Mutations in an antibody Fv directed at a bacterial PRD domain-containing protein

The target was a bacterial PRD domain-containing protein: MNLETRLEILHSSSVIDTDTKDIMVKIINMFKDKYNIILTEENASMMVTHISMAIMRVKNNEDIKSIDVAAYQEVLENENYEKVLEIYDDILAISNISFPEDEKKYILVNICVILENI

The starting Fv, with its heavy and light chains each numbered sequentially, was: VH: EVQLVQSGAEVKKPGESLKISCKGSGYFTFGYAIGWVRQMPGKGLEWMGIIHHNLTNIRYSPSFQGQVTISADKSITTAYLQWSSLKASDTAMYYCARAFVVVGMIRFELWGQGTLVTVSS VL: DIVMTQTPLSSPVTLGQPASISCRSSQSLLNFYRMYMLSWLQQRPGQPPRLLIYENVFRHSGVPDRFSGSGAGTDFTLKISRVEAEDVGVYYCMQLIEYPFTFGGGTKVEIK

A model of the two together, with the target as the first chain:
């Protein structure tokens, strides 16, 4: 299966709205167009699911459980940290969402996982 | 060509110690963990525990807590399963599996070939 | 611990015919992302387990599209639309929502 199928399942089950699905397609395309990174179900299923749900949580004023401190510390110490932040800023620009700090940390972890495994 | 390679079959006596290994064809990377699964002869699968890539987050099934030790050596990308004193009931096939883990989502996508452990007097 | 109950214990199937395997959990497997944390594994004779389906509905890379997962709440199904000789083996469901992770008892698929 592929990421398009994942987004369609989330959308058709009313877990995400159409706007969120469209934002996620733009984010996937941005990885390819700007960073030459092809996102797949294998490398990005968790990031795609997490960001799409983070957008819905912000729209619904819902909180998220704080991330494990050790996982976030690994991001802060990662040699790719500056690139992780650059990609995060591009995601902000595409989504036009102001993510709370706890959401930001999860998104940074997910980006870091992608960069470590490509 | 990513694969998990486990150490060879073991024949032991009750009371002996044993340490079996599971080596990745790469290394522990951020977002991964190694789990251990037991399969007794003719039986199903039992999850024993998991060690995350940072080596400090180790979780055991209650059935195996205190019965085995899970550890790893990052420098040689190897996870270990260890008994201090084997019992005949430890006779089983033992699998390692690499989990892709991001907070709240997990799947065991890559499995080792298994290590047969036989414990008999 | 979450109990995973599989039926049937054995599923003899004519080549080219469908097979259906049921898995029931003692609790909901829905995570806060609204995904069911259920995997399906295949164990061919003499081989290690192999991931088929994760998160109830997603086929793992390299798994033929004749395998599909469905279900909701506590009731899940693995379907093989056309059984082939290579599909012989034992199939396990596995919950991944909470520790300890637990497996169903297995369903043997065999050619009759």
């Amino acid at each position: 299966m592929n990421l398009e199928t994942r987004l369609e399942i989330l959308h058709s089950s009313s877990v995400i709205d159409t706007d969120t699905k469209d934002i996620m397609v733009k984010i996937i395309n941005m990885f390819k167009d700007k960073y030459n990174i092809i996102l797949t179900e294998e490398n990005a299923s968790m990031m795609v699911t997490h960001i799409s749900m983070a957008i819905m949580r912000v729209k619904n004023n819902e909180d998220i459980k704080s991330i494990d401190v050790a996982a976030y510390q690994e991001v802060l110490e990662n040699e790719n940290y500056e690139k992780v932040l650059e990609i995060y800023d591009d995601i902000l620009a595409i989504s036009n969402i102001s993510f709370p700090e706890d959401e930001k940390k999860y998104i940074l972890v997910n980006i870091c996982v992608i960069l470590e495994n490509i | 060509e990513v694969q998990l390679v486990q150490s060879g079959a073991e024949v032991k006596k009750p009371g002996e110690s044993l340490k079996i290994s599971c080596k990745g064809s790469g290394y522990f990377t951020f977002g991964y963990a190694i789990g251990w699964v037991r399969q007794m002869p003719g039986k199903g699968l039992e999850w024993m525990g998991i060690i995350h890539h940072n080596l400090t987050n180790i979780r055991y099934s209650p059935s195996f807590q205190g019965q085995v030790t899970i550890s790893a050596d990052k420098s040689i990308t190897t996870a270990y399963l260890q008994w201090s004193s084997l019992k005949a009931s430890d006779t089983a096939m033992y699998y390692c599996a690499r989990a892709f883990v991001v907070v709240g989502m997990i799947r065991f996508e890559l499995w080792g070939q298994g290590t047969l452990v036989t414990v008999s007097s | 611990d979450i109990v995973m109950t599989q039926t049937p214990l054995s599923s003899p199937v004519t080549l080219g015919q469908p097979a259906s395997i049921s898995c029931r959990s003692s609790q909901s497997l829905l995570n806060f992302y609204r995904m069911y944390m259920l995997s399906w594994l295949q164990q061919r004779p003499g081989q290690p387990p192999r991931l088929l389906i994760y998160e109830n509905v997603f086929r793992h890379s390299g798994v033929p599209d004749r395998f599909s997962g469905s279900g909701a709440g506590t009731d899940f199904t693995l379907k093989i639309s056309r059984v082939e000789a290579e599909d012989v083996g034992v199939y396990y469901c596995m919950q991944l929502i909470e520790y300890p992770f637990t497996f169903g008892g297995g369903t043997k698929v065999e050619i009759k």

All structures and outcomes described here were predicted by computation, and none was tested experimentally.

The first mutant combined heavy N54->R and heavy V102->L, and its predicted affinity was about that of the starting design. In CDR-H2, the asparagine had only grazed target E74, whereas the arginine formed salt bridges with target E74 and E77. In CDR-H3, the leucine gave up the valine's contacts with target M46 and V113 and lay against V109 instead. A gain may have offset a loss, but neither mutation was tried alone. The starting design was retained.

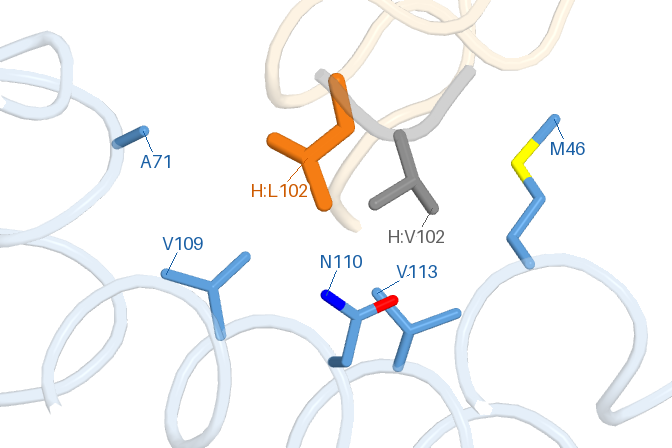
Heavy V102->L, with the old side chain in gray, the new one in orange, and target residues including M46, V109 and V113 in blue. In every panel, a dashed line is a polar contact in that particular model; the discussion ignores those that don't recur across predictions.

The heavy G104->D mutant was predicted to bind better than the starting design. The glycine, in CDR-H3, had made no lasting contact, while the aspartate reached target K65. This new salt bridge probably accounted for the gain, and the mutation was carried forward.

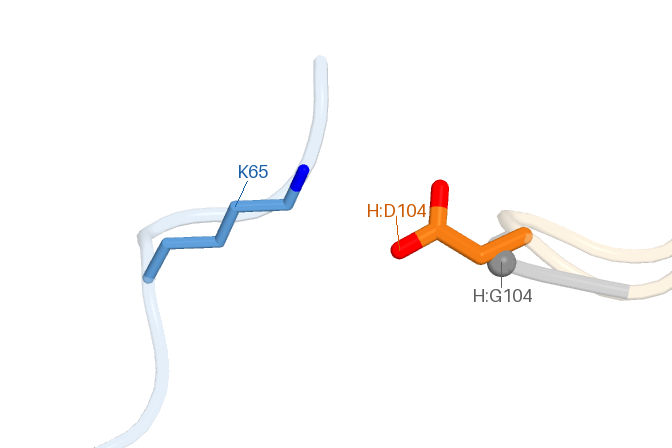
Heavy G104->D beside target K65.

With heavy M105->L, computed affinity decreased relative to the best design so far. The leucine kept this CDR-H3 position against target M46 and also reached T49. However, heavy V102 lost target V113, and heavy R107 lost its hydrogen bond to the backbone of target E42, suggesting that the branched side chain had displaced its neighbors. Methionine was kept.

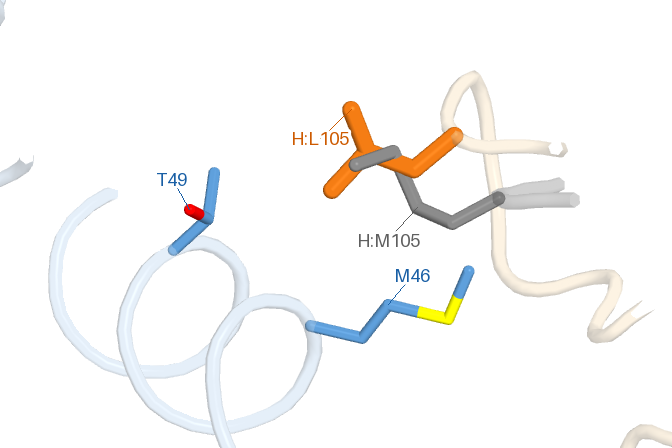
Heavy M105->L with target M46 and T49.

With heavy F30->R and light V57->P installed, the Fv was expected to be an inferior binder. In CDR-H1, the arginine formed salt bridges with target E74 and E116 but lost the phenylalanine's nonpolar contacts with V75 and V109. In CDR-L2, both valine and proline merely brushed the target near M1. Elsewhere, heavy V103 gained target I67, while light Y33 and R34 lost target T49 and V15, respectively. Either a charge on a partly nonpolar surface or a proline-constrained loop could have been responsible, and both mutations were dropped.

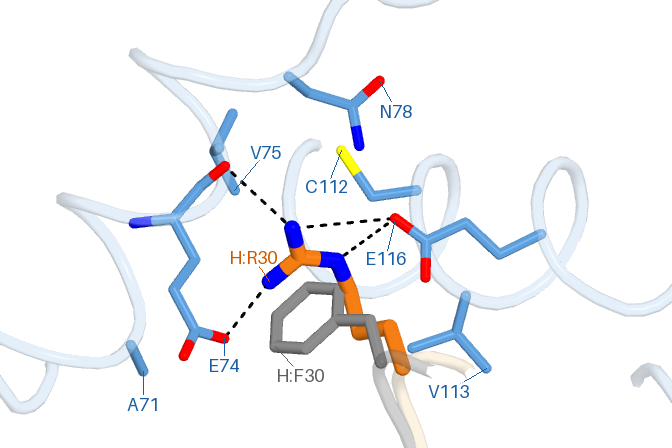
Heavy F30->R among target residues including E74, V75, C112, V113 and E116.

Heavy M105->D made the modelled binding worse. The aspartate still touched target M46, but heavy R107 lost its bond to target E42, and light R34 left target V15. A carboxylate was presumably a poor partner for the nonpolar methionine, and it was not adopted.

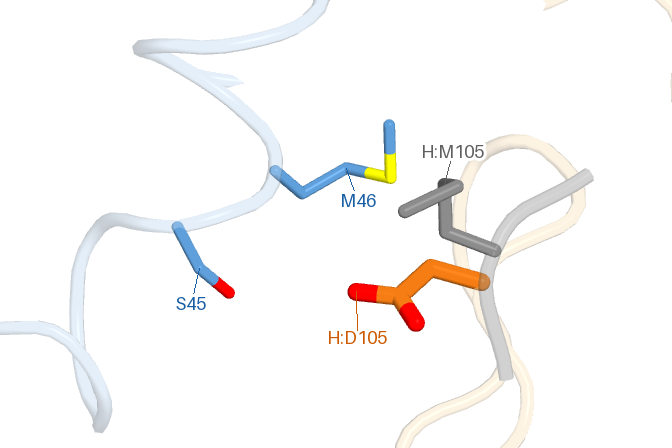
Heavy M105->D with target S45 and M46.

Heavy G31->D was introduced in CDR-H1, and predicted affinity worsened sharply. The glycine had scarcely reached target V113; the aspartate pressed against it. Heavy Y32 lost target N117 and heavy R107 lost target E42, although heavy M105 and light Y33 made new contacts. Crowding a charge against a valine was a likely cause, and glycine stayed.

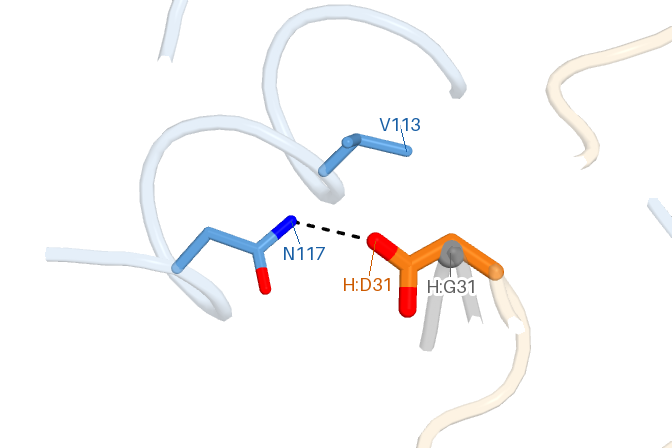
Heavy G31->D with target V113 and N117.

Compared with the best design so far, the heavy V103->L mutant was predicted to bind better. The valine, in CDR-H3, had rested on target Y106. The longer leucine kept that contact and extended to target I67 and V109, apparently filling a hydrophobic patch more completely. Light M35 also settled against target T49. The mutation was carried forward alongside heavy G104->D.

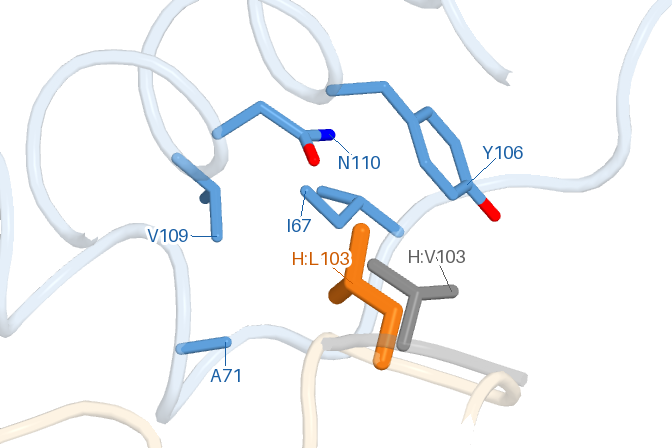
Heavy V103->L among target residues including I67, Y106 and V109.

On making heavy M105->N, computed affinity fell. The asparagine remained against target M46, while light M35 lost target T49. Since nonpolar, charged and neutral polar replacements had all fared worse, methionine's length and flexibility seemed to matter beyond hydrophobicity alone, and it was again retained.

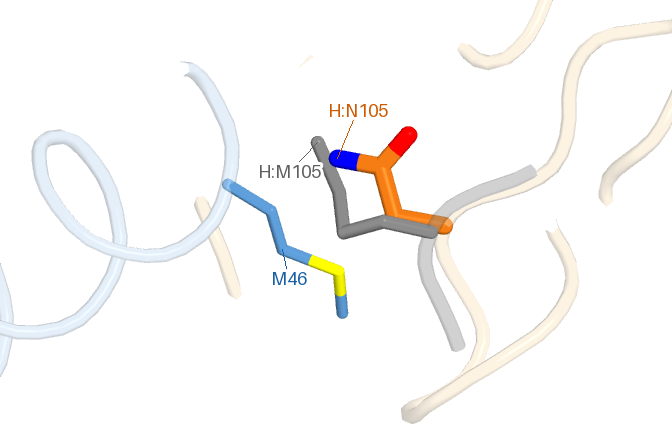
Heavy M105->N beside target M46.

With heavy V102->I in place, the Fv was expected to be a far poorer binder. The valine had fitted against target M46 and V113, whereas the isoleucine only skimmed V109, suggesting little room for a larger side chain. Leucine had earlier lost the same contacts without a net penalty, but it had lain more firmly on target V109 and had been accompanied by heavy N54->R. Valine was kept.

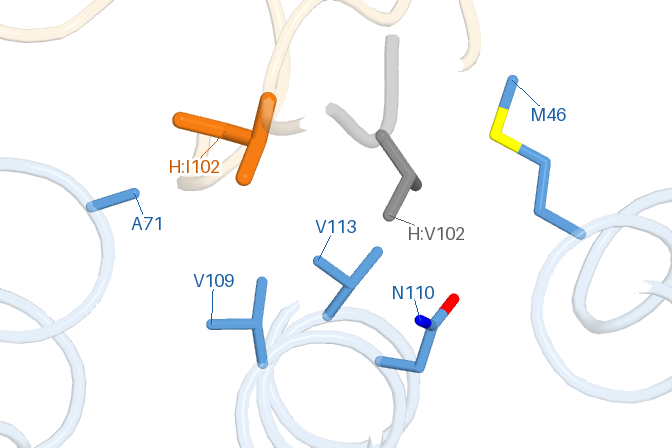
Heavy V102->I among target residues including M46, V109 and V113.

Heavy R107->N, in CDR-H3, made predicted binding much worse. The arginine had hydrogen-bonded to target S45 and the backbone of E42, while the shorter asparagine held no stable contact. Those bonds apparently outweighed any repulsion between the arginine and nearby target R6, and the mutation was discarded.

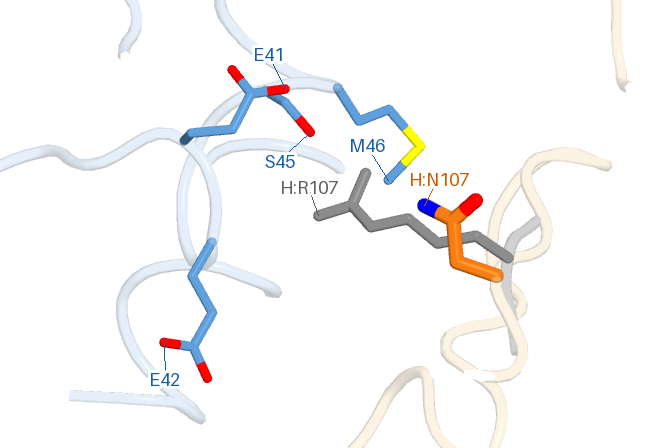
Heavy R107->N with target E41, E42, S45 and M46.

Heavy F100->W was made in the same loop, and computed affinity dropped steeply. Like the phenylalanine, the tryptophan lay against target M46 and V113, and the only contact lost was that of light M35 with target T49. The larger ring may have fitted awkwardly, but the contacts did not explain so large an effect. Phenylalanine remained.

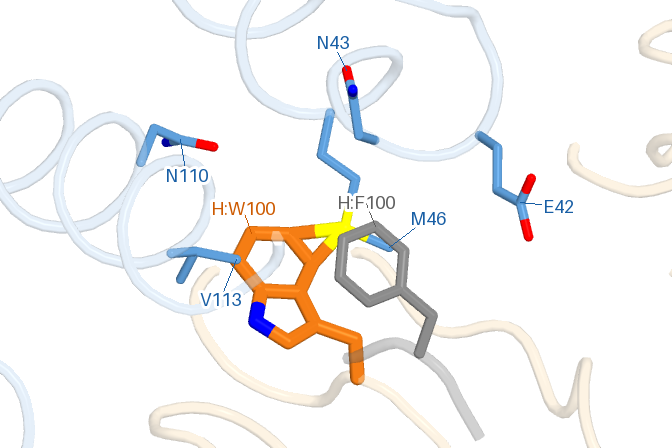
Heavy F100->W among target residues including E42, M46 and V113.

The light E55->W mutant was predicted to bind far worse than the best design so far. This CDR-L2 position exchanged a salt bridge with target R6 for nonpolar contact with target M46, and heavy F100 lost target V113. Light Y54 gained a hydrogen bond to target R6, but a neutral partner was probably no substitute for the carboxylate. The glutamate was retained.

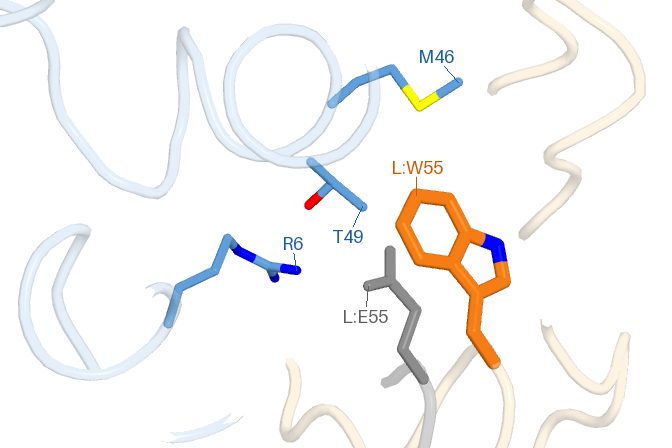
Light E55->W with target R6, M46 and T49.

With light F58->L, also in CDR-L2, modelled affinity decreased greatly. The leucine kept target M1 and I9 but lost R6, whose side chain may have favored the flat face of an aromatic ring. Farther away, heavy L103 lost target V109 and heavy D104 lost its salt bridge with target K65, so the cost was perhaps not purely local. The mutation was set aside.

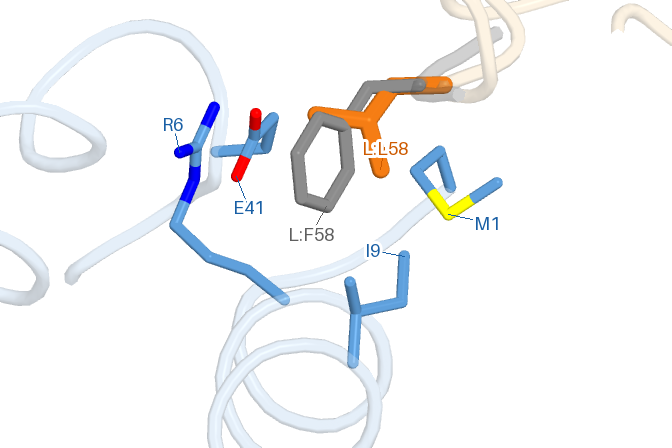
Light F58->L with target M1, R6, I9 and E41.

With heavy F30->M and light Y33->D installed, the Fv was expected to be a far superior binder. The methionine preserved contact with target C112, V113 and E116, and the backbone hydrogen bond to N117, while releasing E74 and V109. In CDR-L1, the aspartate gave up the tyrosine's contact with target T49, kept M53 and the hydrogen bond to H50, and added a salt bridge with R57. Beside it, the backbone of light F32 bonded to target R57, and light R34 reached target M53. This polar network was a plausible source of the gain, although the mutations were never separated. Both were carried forward.

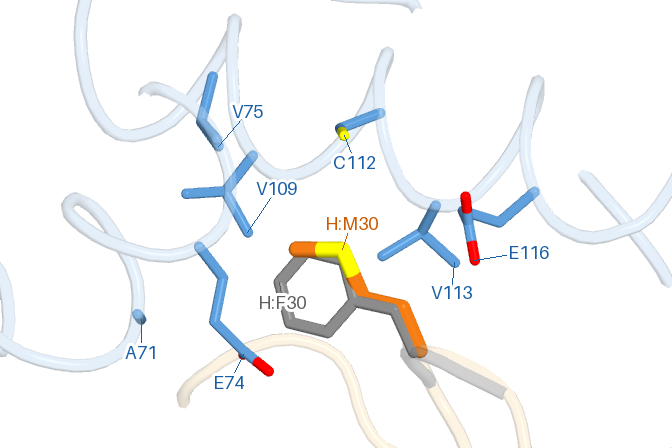
Heavy F30->M among target residues including E74, V109, C112, V113 and E116.

Heavy F100->K together with light F101->Y made little difference to predicted binding. The lysine stayed against target M46, lost V113, and hydrogen-bonded to the backbone of target E42, a bond that heavy R107 lost in turn. Neither residue at light position 101, in CDR-L3, made steady contact with the target. Lysine's flexible hydrocarbon stem may have stood in for part of the ring without the bulk of tryptophan. Neither mutation was kept.

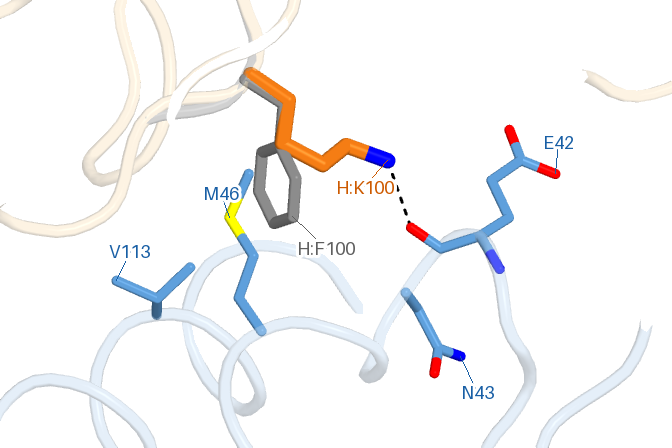
Heavy F100->K with target E42, N43, M46 and V113.

The best design overall carried heavy F30->M, V103->L and G104->D with light Y33->D. It was predicted to bind far better than the starting design, through a confidently modelled interface.

Its sequence was: VH: EVQLVQSGAEVKKPGESLKISCKGSGYFTMGYAIGWVRQMPGKGLEWMGIIHHNLTNIRYSPSFQGQVTISADKSITTAYLQWSSLKASDTAMYYCARAFVVLDMIRFELWGQGTLVTVSS VL: DIVMTQTPLSSPVTLGQPASISCRSSQSLLNFDRMYMLSWLQQRPGQPPRLLIYENVFRHSGVPDRFSGSGAGTDFTLKISRVEAEDVGVYYCMQLIEYPFTFGGGTKVEIK

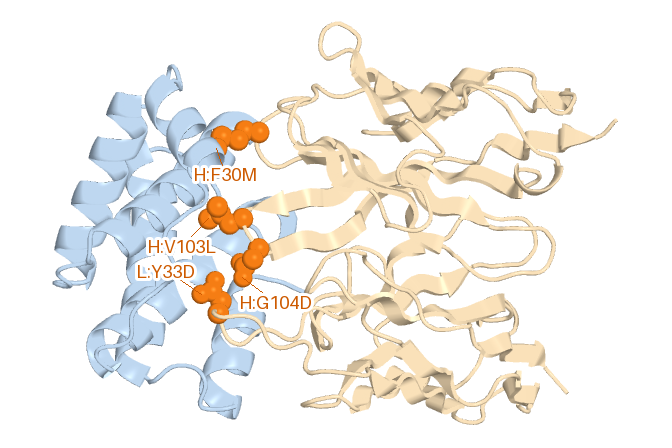
The whole final complex, with the target in pale blue, the binder in pale orange, and side chains that differ from the start as orange spheres.

The predictions favored closely sized nonpolar side chains in CDR-H3: valine at heavy 102 against target M46 and V113, leucine at heavy 103 against target I67, Y106 and V109, and methionine at heavy 105 against target M46. Phenylalanine suited heavy 100, though lysine was tolerated in a double mutant. At light 58, an aromatic ring was preferred over leucine beside target M1, R6 and I9.

Around these contacts, the predictions favored acids facing the target's basic residues: light E55 at target R6, and light D33, tested only together with heavy M30, at target R57. Aspartate was also favored at heavy 104, although its salt bridge with target K65 was not among the final model's contacts. Heavy 107 appeared to need arginine's reach to bond with target E42 and S45.

The mutations to avoid, by the same predictions, were aspartate at heavy 31, shorter side chains at heavy 105, isoleucine at heavy 102, and tryptophan at heavy 100 or light 55. New salt bridges did not guarantee a gain, since neither double mutant that brought an arginine to target E74 improved predicted binding. Added charge fared best where it met an opposite charge and the nonpolar fit of CDR-H3 stayed intact.